The target is a nucleotidyltransferase from the Patescibacteria group, and the sequence used here may be just one domain of the protein. The binding site is a largely helical surface with some adjoining loop residues, where exposed nonpolar side chains lie among charged and polar ones.

Target sequence: MKRNPKLFIADIFESIELIEKHINGLTYNEFLKDITAQDAVIRRFEIIGEATKNVPDYIKQEHMQIPWKQMAGMRDMLTHEYFGIVTKRIWDTIKKDLPKLKKQIEKILEEFKIS

The starting design is a helical minibinder of 78 residues: MKIDVEKLLAKVDEKDRPILREIYEKASSKFDGMTPDEAVREHLLTLADKVWEEGLDSDVIENAYKLLKEFKKQAEAQ

Here is the predicted structure of the unmutated complex.
Amino acid sequence: MKRNPKLFIADIFESIELIEKHINGLTYNEFLKDITAQDAVIRRFEIIGEATKNVPDYIKQEHMQIPWKQMAGMRDMLTHEYFGIVTKRIWDTIKKDLPKLKKQIEKILEEFKIS
Amino acid sequence: MKIDVEKLLAKVDEKDRPILREIYEKASSKFDGMTPDEAVREHLLTLADKVWEEGLDSDVIENAYKLLKEFKKQAEAQ
Repeated sequence: MKRNPKLFIADIFESIELIEKHINGLTYNEFLKDITAQDAVIRRFEIIGEATKNVPDYIKQEHMQIPWKQMAGMRDMLTHEYFGIVTKRIWDTIKKDLPKLKKQIEKILEEFKIS
Repeated sequence: MKIDVEKLLAKVDEKDRPILREIYEKASSKFDGMTPDEAVREHLLTLADKVWEEGLDSDVIENAYKLLKEFKKQAEAQ
């Protein structure tokens, strides 16, 4: 059965929640030493980027403030062998950008409930 | 280290050379005193910043990694 767009948006939201859970209570230095937490977070960013590529253009056009291209590009970078080098970028994204993105994605989910 | 960026860029698609040159030049401003591994790290961090700040198409990112692999090869040969 073909997945509807709501499911891709839900995957993004769930993955953001899980990232927040995986890093809860960690400092950056603790994150650098916690390979399990790093792997879990990277896995969630990969899911976010893949789901983003499947979000229809009409949704992206209605929500152009969301960094769709950047989310997909981050996933593209994480598939290469050098992913460990970008750990600081990943941490900064989580701390600086993810809270706002979570609210923006949640708003899209609420729009599906109304329509 | 002395790297001929135009020789590196000759190995990537012509349409992508301007943006990839820009990324290299920003990263290379910091290369003084770096080992090849440190320079590769700085190049990757600069690429990551560009991707997250502005977004890059998938094929541009792939070509950036192609350029990075060639850069590492030349840097290690010195």

All structures here are models, and every effect on binding comes from a calculation rather than an experiment.

At the start, the binder engages the target mainly through helices 3 and 4. On helix 3, Arg41, Leu44 and Leu45 gather around target Ile85, with Leu44 also reaching Tyr82. Binder Leu47, Ala48 and Val51 cover target Met77, and Asp49 forms a salt bridge with target Arg89. Binder Trp52 lies against target Gln70, Met74, Arg89, Thr93 and Asp97, hydrogen bonding to the last. In the following loop, Asp57 pairs with target Lys69. On helix 4, Ser58, Glu62 and Lys72 hydrogen bond to target Asp76, His80 and Tyr82 respectively, while Ile61 and Tyr65 add packing.

Each design is made from, and compared with, the reference, meaning the best design so far. Swaps are always in the binder.

## Design 1: E42L, L56F, S58R, Y65D

With E42L, L56F, S58R and Y65D together, predicted binding is greatly reduced, and the starting design remains the reference. The complex cannot be modelled reliably, so only the old contacts offer clues. Binder Ser58 hydrogen bonds to target Asp76, while Tyr65 rests against target Met77 and His80 and bonds to the Met77 backbone. Replacing that ring with a short, charged aspartate could be costly, and arginine may be too long for the serine's place. Binder Glu42 has no lasting contact and Leu56 only grazes target Lys69, but no single swap can be blamed.

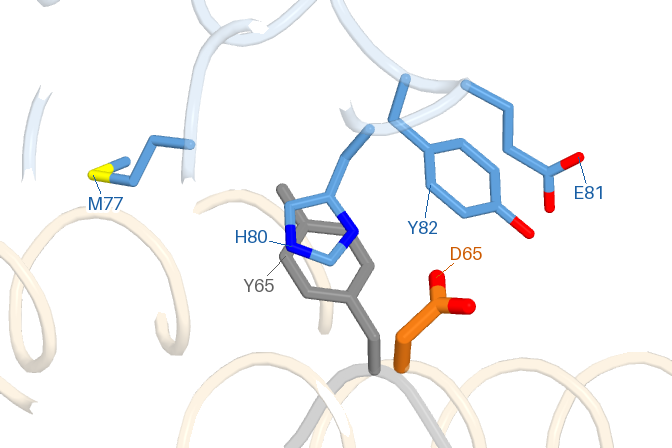
The Y65D swap, with the old side chain in gray, the new one in orange, and target Met77, His80, Glu81 and Tyr82 in blue. Here and below, any dashes link polar atoms that lie close in one sampled model; the discussion ignores those that don't recur across predictions.

## Design 2: V51K, E53H

The helix 3 swaps V51K and E53H are strongly disfavored by the calculation, and both are dropped. Again there is no trustworthy model of the complex. In the reference, binder Val51 fits against target Gly73 and Met77, whereas Glu53 just brushes target Gln70. Glycine has no side chain, so a compact nonpolar group can approach its helix closely. Putting a long, charged lysine there is the likelier problem, though the pair is not separated.

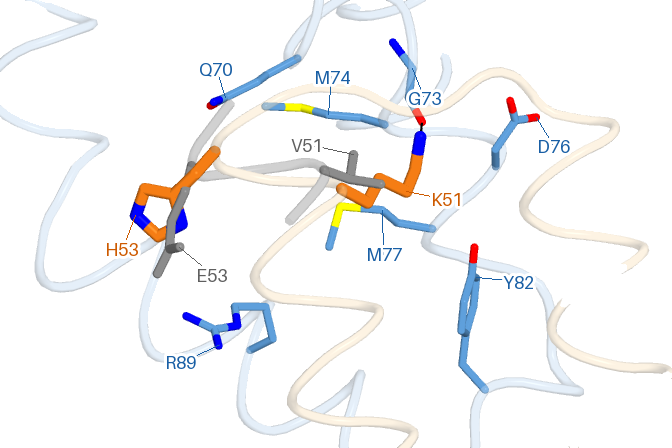
The V51K and E53H swaps beside target Gln70, Gly73, Met74, Asp76, Met77, Tyr82 and Arg89.

## Design 3: E62Q

On its own, E62Q is predicted to be damaging, so the reference stands. Binder Glu62, on helix 4, hydrogen bonds to target His80; the glutamine loses that bond and makes only a glancing contact with target Asp76. The side chains are almost the same size, which suggests that the histidine prefers a negatively charged partner. Farther away, the backbone of binder Glu53 gains a bond to target Gln70, but Ala48 loses target Met77, and Trp52 loses both Gln70 and its bond to Asp97.

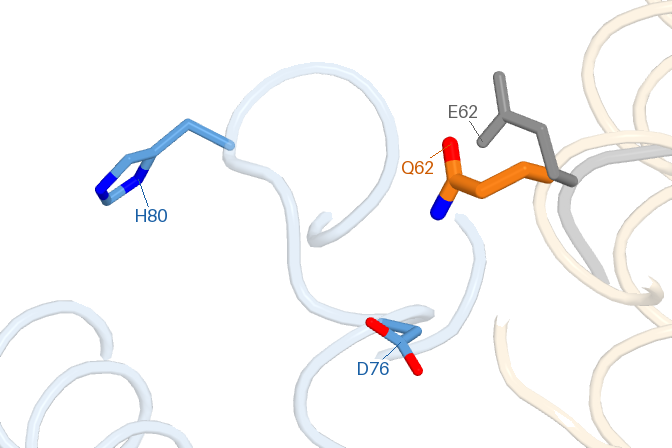
The E62Q swap with target Asp76 and His80.

## Design 4: V5I, L45S

The design carrying V5I and L45S is predicted to bind more tightly and becomes the reference. Binder position 5, on helix 1, is away from the target with either side chain. On helix 3, Leu45 lies against target Ile85, and the smaller serine gives up that contact. The contacts therefore do not explain the gain, and neither swap can take the credit alone. The result does indicate that the modelled interface can do without a leucine at 45.

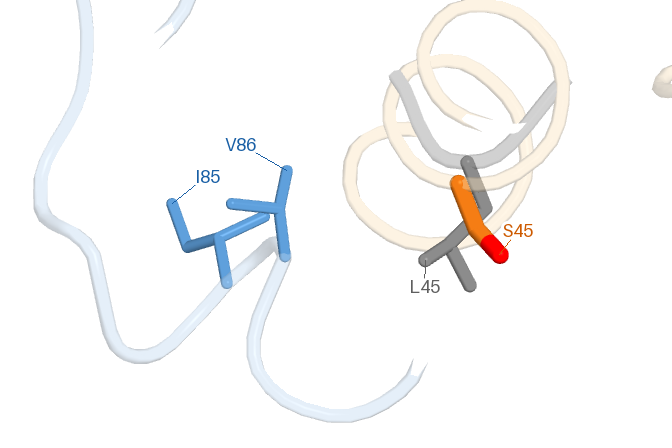
The L45S swap with target Ile85 and Val86.

## Design 5: E53D, L56E

Combining E53D with L56E reduces predicted binding, and neither is kept. Binder Glu53 skims target Gln70 and Arg89, while the aspartate bonds to Gln70 through its backbone. Glu56, in the loop, sits loosely by target Lys69 and Gly73 without forming a salt bridge. Binder Ser45 gains hydrogen bonds to target Arg89 and Trp52 picks up Met77, but Trp52 loses Gln70 and Met71, and Ala48 loses Val86. The new polar contacts may not make up for the disturbed packing.

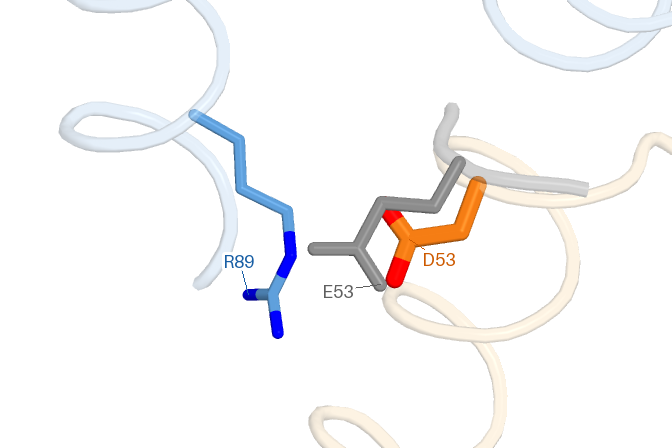
The E53D swap near target Arg89.

## Design 6: E53K, E54R, S58A, Y65W

The set E53K, E54R, S58A and Y65W is predicted to be severely damaging and is discarded. No dependable bound structure emerges. Binder Glu53 and Glu54 make only faint contact with the target, but reversing both charges near target Gln70 and Arg89 could introduce repulsion. Alanine cannot supply Ser58's hydrogen bond to target Asp76, and tryptophan may not fit where Tyr65 meets target Met77 and His80. As in design 1, positions 58 and 65 change together, so their roles stay entangled.

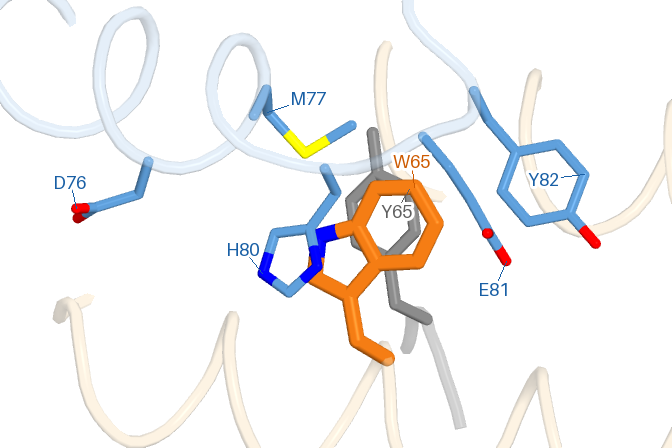
The Y65W swap among target Asp76, Met77, His80, Glu81 and Tyr82.

## Design 7: Y24F, R41E, L44V, T46A

Together, Y24F, R41E, L44V and T46A are favored by the calculation, and all carry forward into the new reference. Binder Arg41 has only a marginal contact with target Ile85, whereas Glu41 lies against both Tyr82 and Ile85. At 44, the change to valine trades target Val86 for Tyr82 while keeping Ile85. Binder Val40 now reaches Tyr82 too, and Ser58 gains a bond to target Lys53.

Shorter side chains may let this part of helix 3 settle around the tyrosine ring, outweighing the contacts lost by binder Ala48 (with target Val86) and Trp52 (with Gln70 and Met71). Positions 24 and 46 stay clear of the target, though they could contribute through the binder's fold.

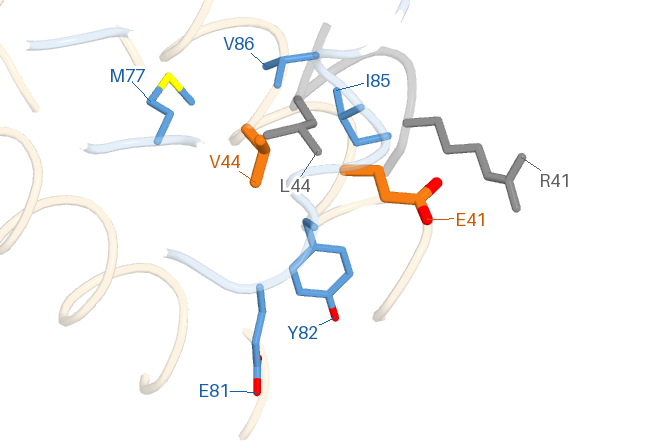
The L44V and R41E swaps with target Met77, Glu81, Tyr82, Ile85 and Val86.

## Design 8: V40F

The single swap V40F is predicted to bind far more weakly, leaving design 7 as the reference. Both valine and phenylalanine at this helix 3 position touch target Tyr82, but with the larger residue, binder Ala48 loses target Met77. One plausible reading is that the extra bulk shifts the helix and loosens packing farther along it. Adding an aromatic ring beside another does not guarantee a better fit.

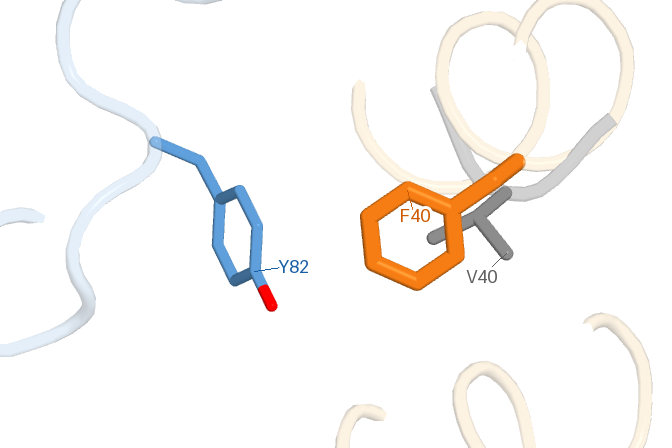
The V40F swap next to target Tyr82.

## Design 9: E41A

For E41A, predicted binding is reduced, and the glutamate stays. Alanine still touches target Ile85 but no longer reaches Tyr82. Binder Trp52 regains target Gln70 and its hydrogen bond to Asp97, which is apparently not enough to compensate. Glutamate's carbon chain can pack against a ring while its charged tip stays in water, so its reach may matter here.

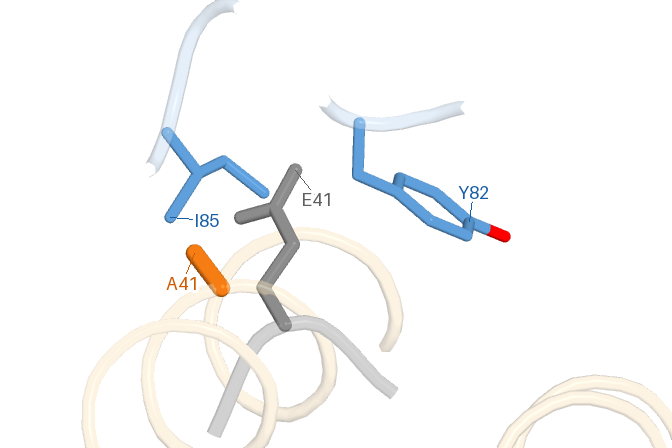
The E41A swap with target Tyr82 and Ile85.

## Design 10: H43A

The swap H43A is predicted to be advantageous, and this design takes over as the reference. Neither side chain at this helix 3 position holds a contact with the target, so the effect appears indirect. Binder Trp52 recovers target Gln70, Met71 and the bond to Asp97, while Ser58 loses its bond to target Lys53. Alanine favors helix formation and may help seat helix 3. Unlike in design 9, the tryptophan's gains come without giving up a contact to Tyr82.

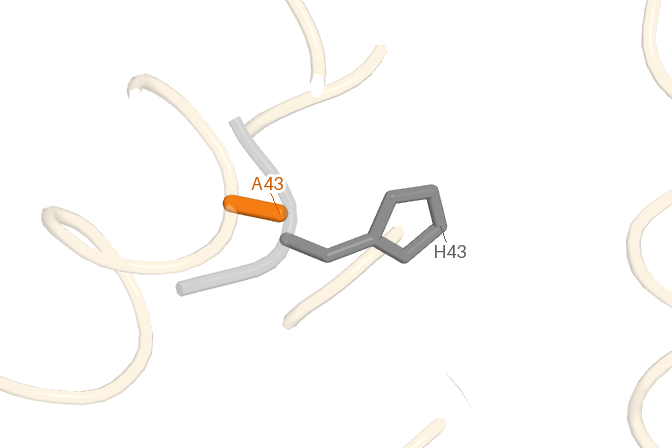
The H43A swap, with no target residue close enough to be drawn.

## Design 11: K7A

With K7A, predicted binding is essentially unchanged, and the reference keeps its lysine. Position 7 lies on helix 1 and engages the target neither before nor after, consistent with a side chain that matters little to the interface.

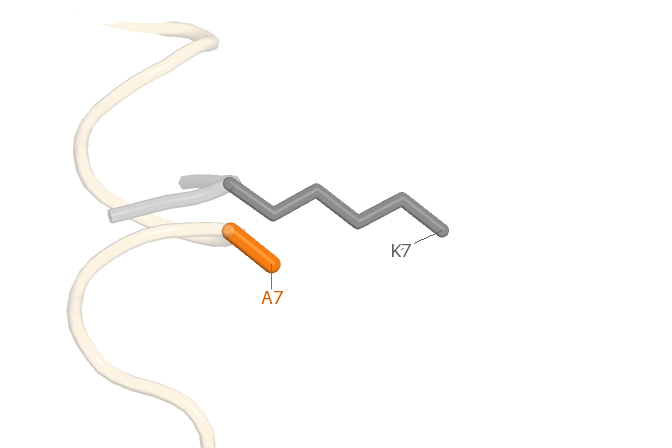
The K7A swap, too far from the target for any of its residues to appear.

## Design 12: V40I, E54N, E62I, Y65F

The calculation disfavors the combination of V40I, E54N, E62I and Y65F, and none is retained. Binder Ile40 still meets target Tyr82, and Asn54 only skirts target Lys69 and Gln70. Ile62 cannot hydrogen bond to target His80, and Phe65 keeps Met77 but exchanges His80 for Tyr82. Both positions thus let go of the histidine, a plausible cost given design 3.

Elsewhere, the backbone of binder Ser45 bonds to target Arg89, and Trp52 gains Met77 and Val86 while losing Gln70. Binder Glu41 loses target Tyr82, and Ala48 loses Met77, as it does with the other enlargement of position 40 in design 8.

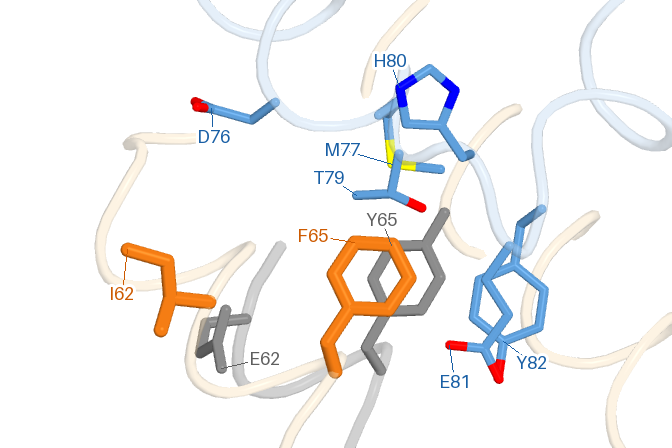
The Y65F and E62I swaps with target Asp76, Met77, Thr79, His80, Glu81 and Tyr82.

## Design 13: K15E, K66I

A binder with K15E and K66I is predicted to bind more weakly, so the pair is set aside. Position 15 is on helix 2 and position 66 on helix 4, and neither has a persistent target contact before or after. Both swaps make the binder more negative, but the contacts offer no explanation.

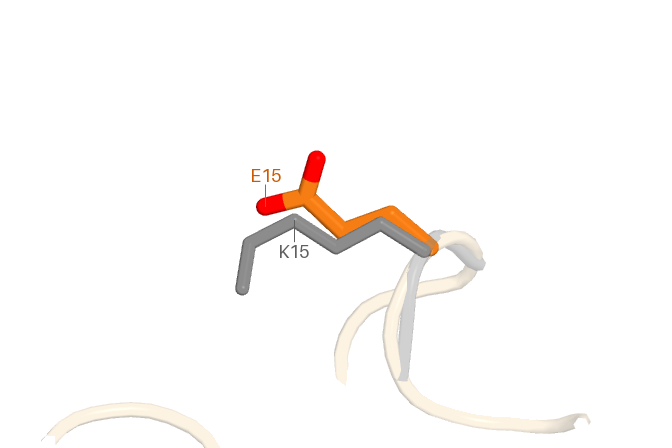
The K15E swap, with the old binder laid onto the new pose and no target residue near enough to draw.

## Design 14: S29K

The helix 2 swap S29K is predicted to be tolerated, with no clear gain, and is not adopted. Neither residue engages the target. The salt bridge between binder Asp49 and target Arg89 disappears in this model, suggesting that it is not essential.

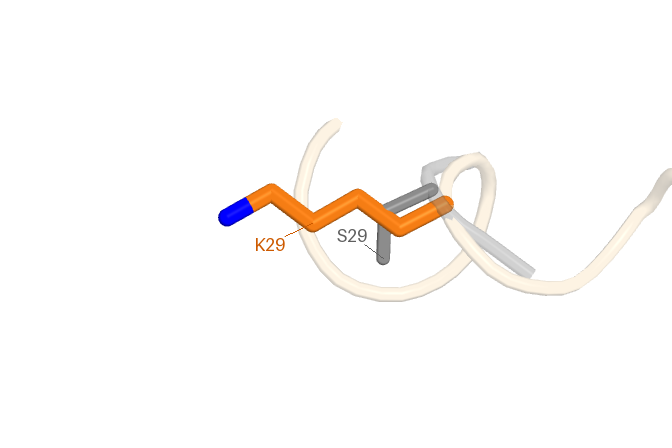
The S29K swap, with no target residue within drawing distance.

## Design 15: K66I

Made alone, K66I is disfavored by the calculation, and the reference is unchanged. This swap could therefore account for the loss in design 13, leaving the effect of K15E unknown. Neither side chain at 66 has a stable contact with the target. A branched, nonpolar residue might unsettle helix 4 beside Tyr65, but the contacts do not reveal a cause.

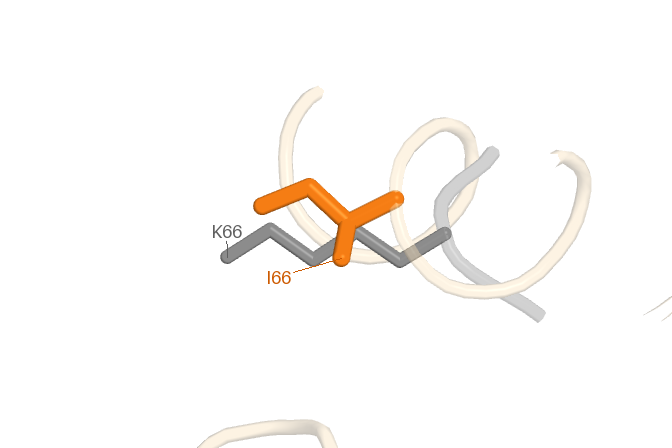
The K66I swap, with no target residue close enough to show.

## Design 16: E41T, E54Q, E62D, K72A

When E41T, E54Q, E62D and K72A are combined, predicted binding is reduced, and the reference holds. Binder Thr41, like alanine in design 9, keeps target Ile85 but misses Tyr82. Ala72 loses the lysine's hydrogen bond to that same tyrosine. Asp62 preserves the bond to target His80, fitting a preference for a carboxylate, and Gln54 stays peripheral near target Lys69 and Gln70. Binder Tyr65 gains contact with Tyr82, and binder Lys69 forms a salt bridge with target Glu81. The losses at 41 and 72 may outweigh these additions.

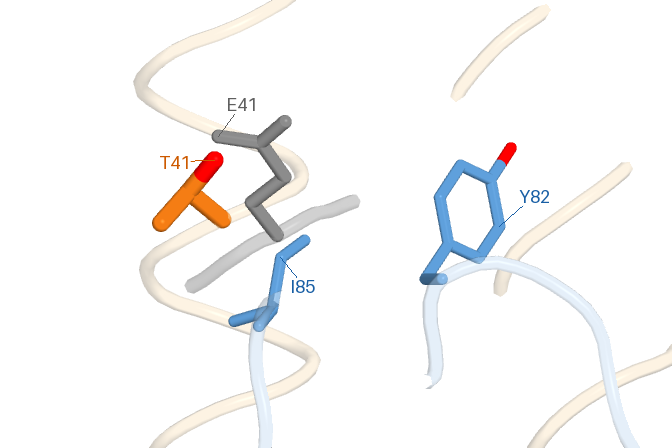
The E41T swap with target Tyr82 and Ile85.

## The resulting binder

The best design overall is design 10, which carries V5I, Y24F, R41E, H43A, L44V, L45S and T46A. Its interface is modelled with confidence, and it is predicted to bind far more tightly than the start.

Final sequence: MKIDIEKLLAKVDEKDRPILREIFEKASSKFDGMTPDEAVEEAVSALADKVWEEGLDSDVIENAYKLLKEFKKQAEAQ

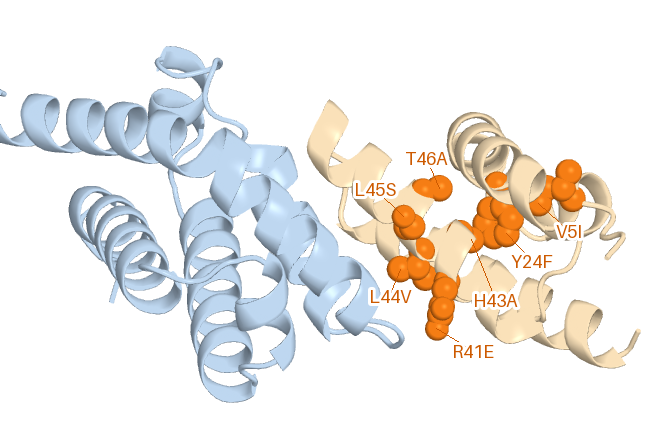
The whole final complex, with the target in pale blue, the binder in pale orange, and side chains that differ from the start as orange spheres.

## What the target wants

The predictions favor a close fit around target Tyr82 and Ile85, with compact valines at binder positions 40 and 44 and a side chain with glutamate's reach at 41. Binder Asp37 and Lys72 add hydrogen bonds to the tyrosine. Just off the interface, alanine is favored over histidine at 43.

Target Met77 and Gly73 are covered by nonpolar binder residues Leu47, Ala48, Val51 and Ile61. Trp52 spreads across target Pro67, Gln70, Met71, Met74, Arg89 and Thr93 and bonds to Asp97, although it is never itself swapped. Target His80 appears to prefer a carboxylate at binder position 62, with Tyr65 alongside. At the polar rim, binder Ser58 meets target Asp76 and Asp57 meets target Lys69.

The calculation argues against a bulky ring at 40, shortening 41, removing the charge at 62, and isoleucine at 66. Lysine at 51 and replacements at 58 and 65 are also suspect, though they appear only alongside other swaps.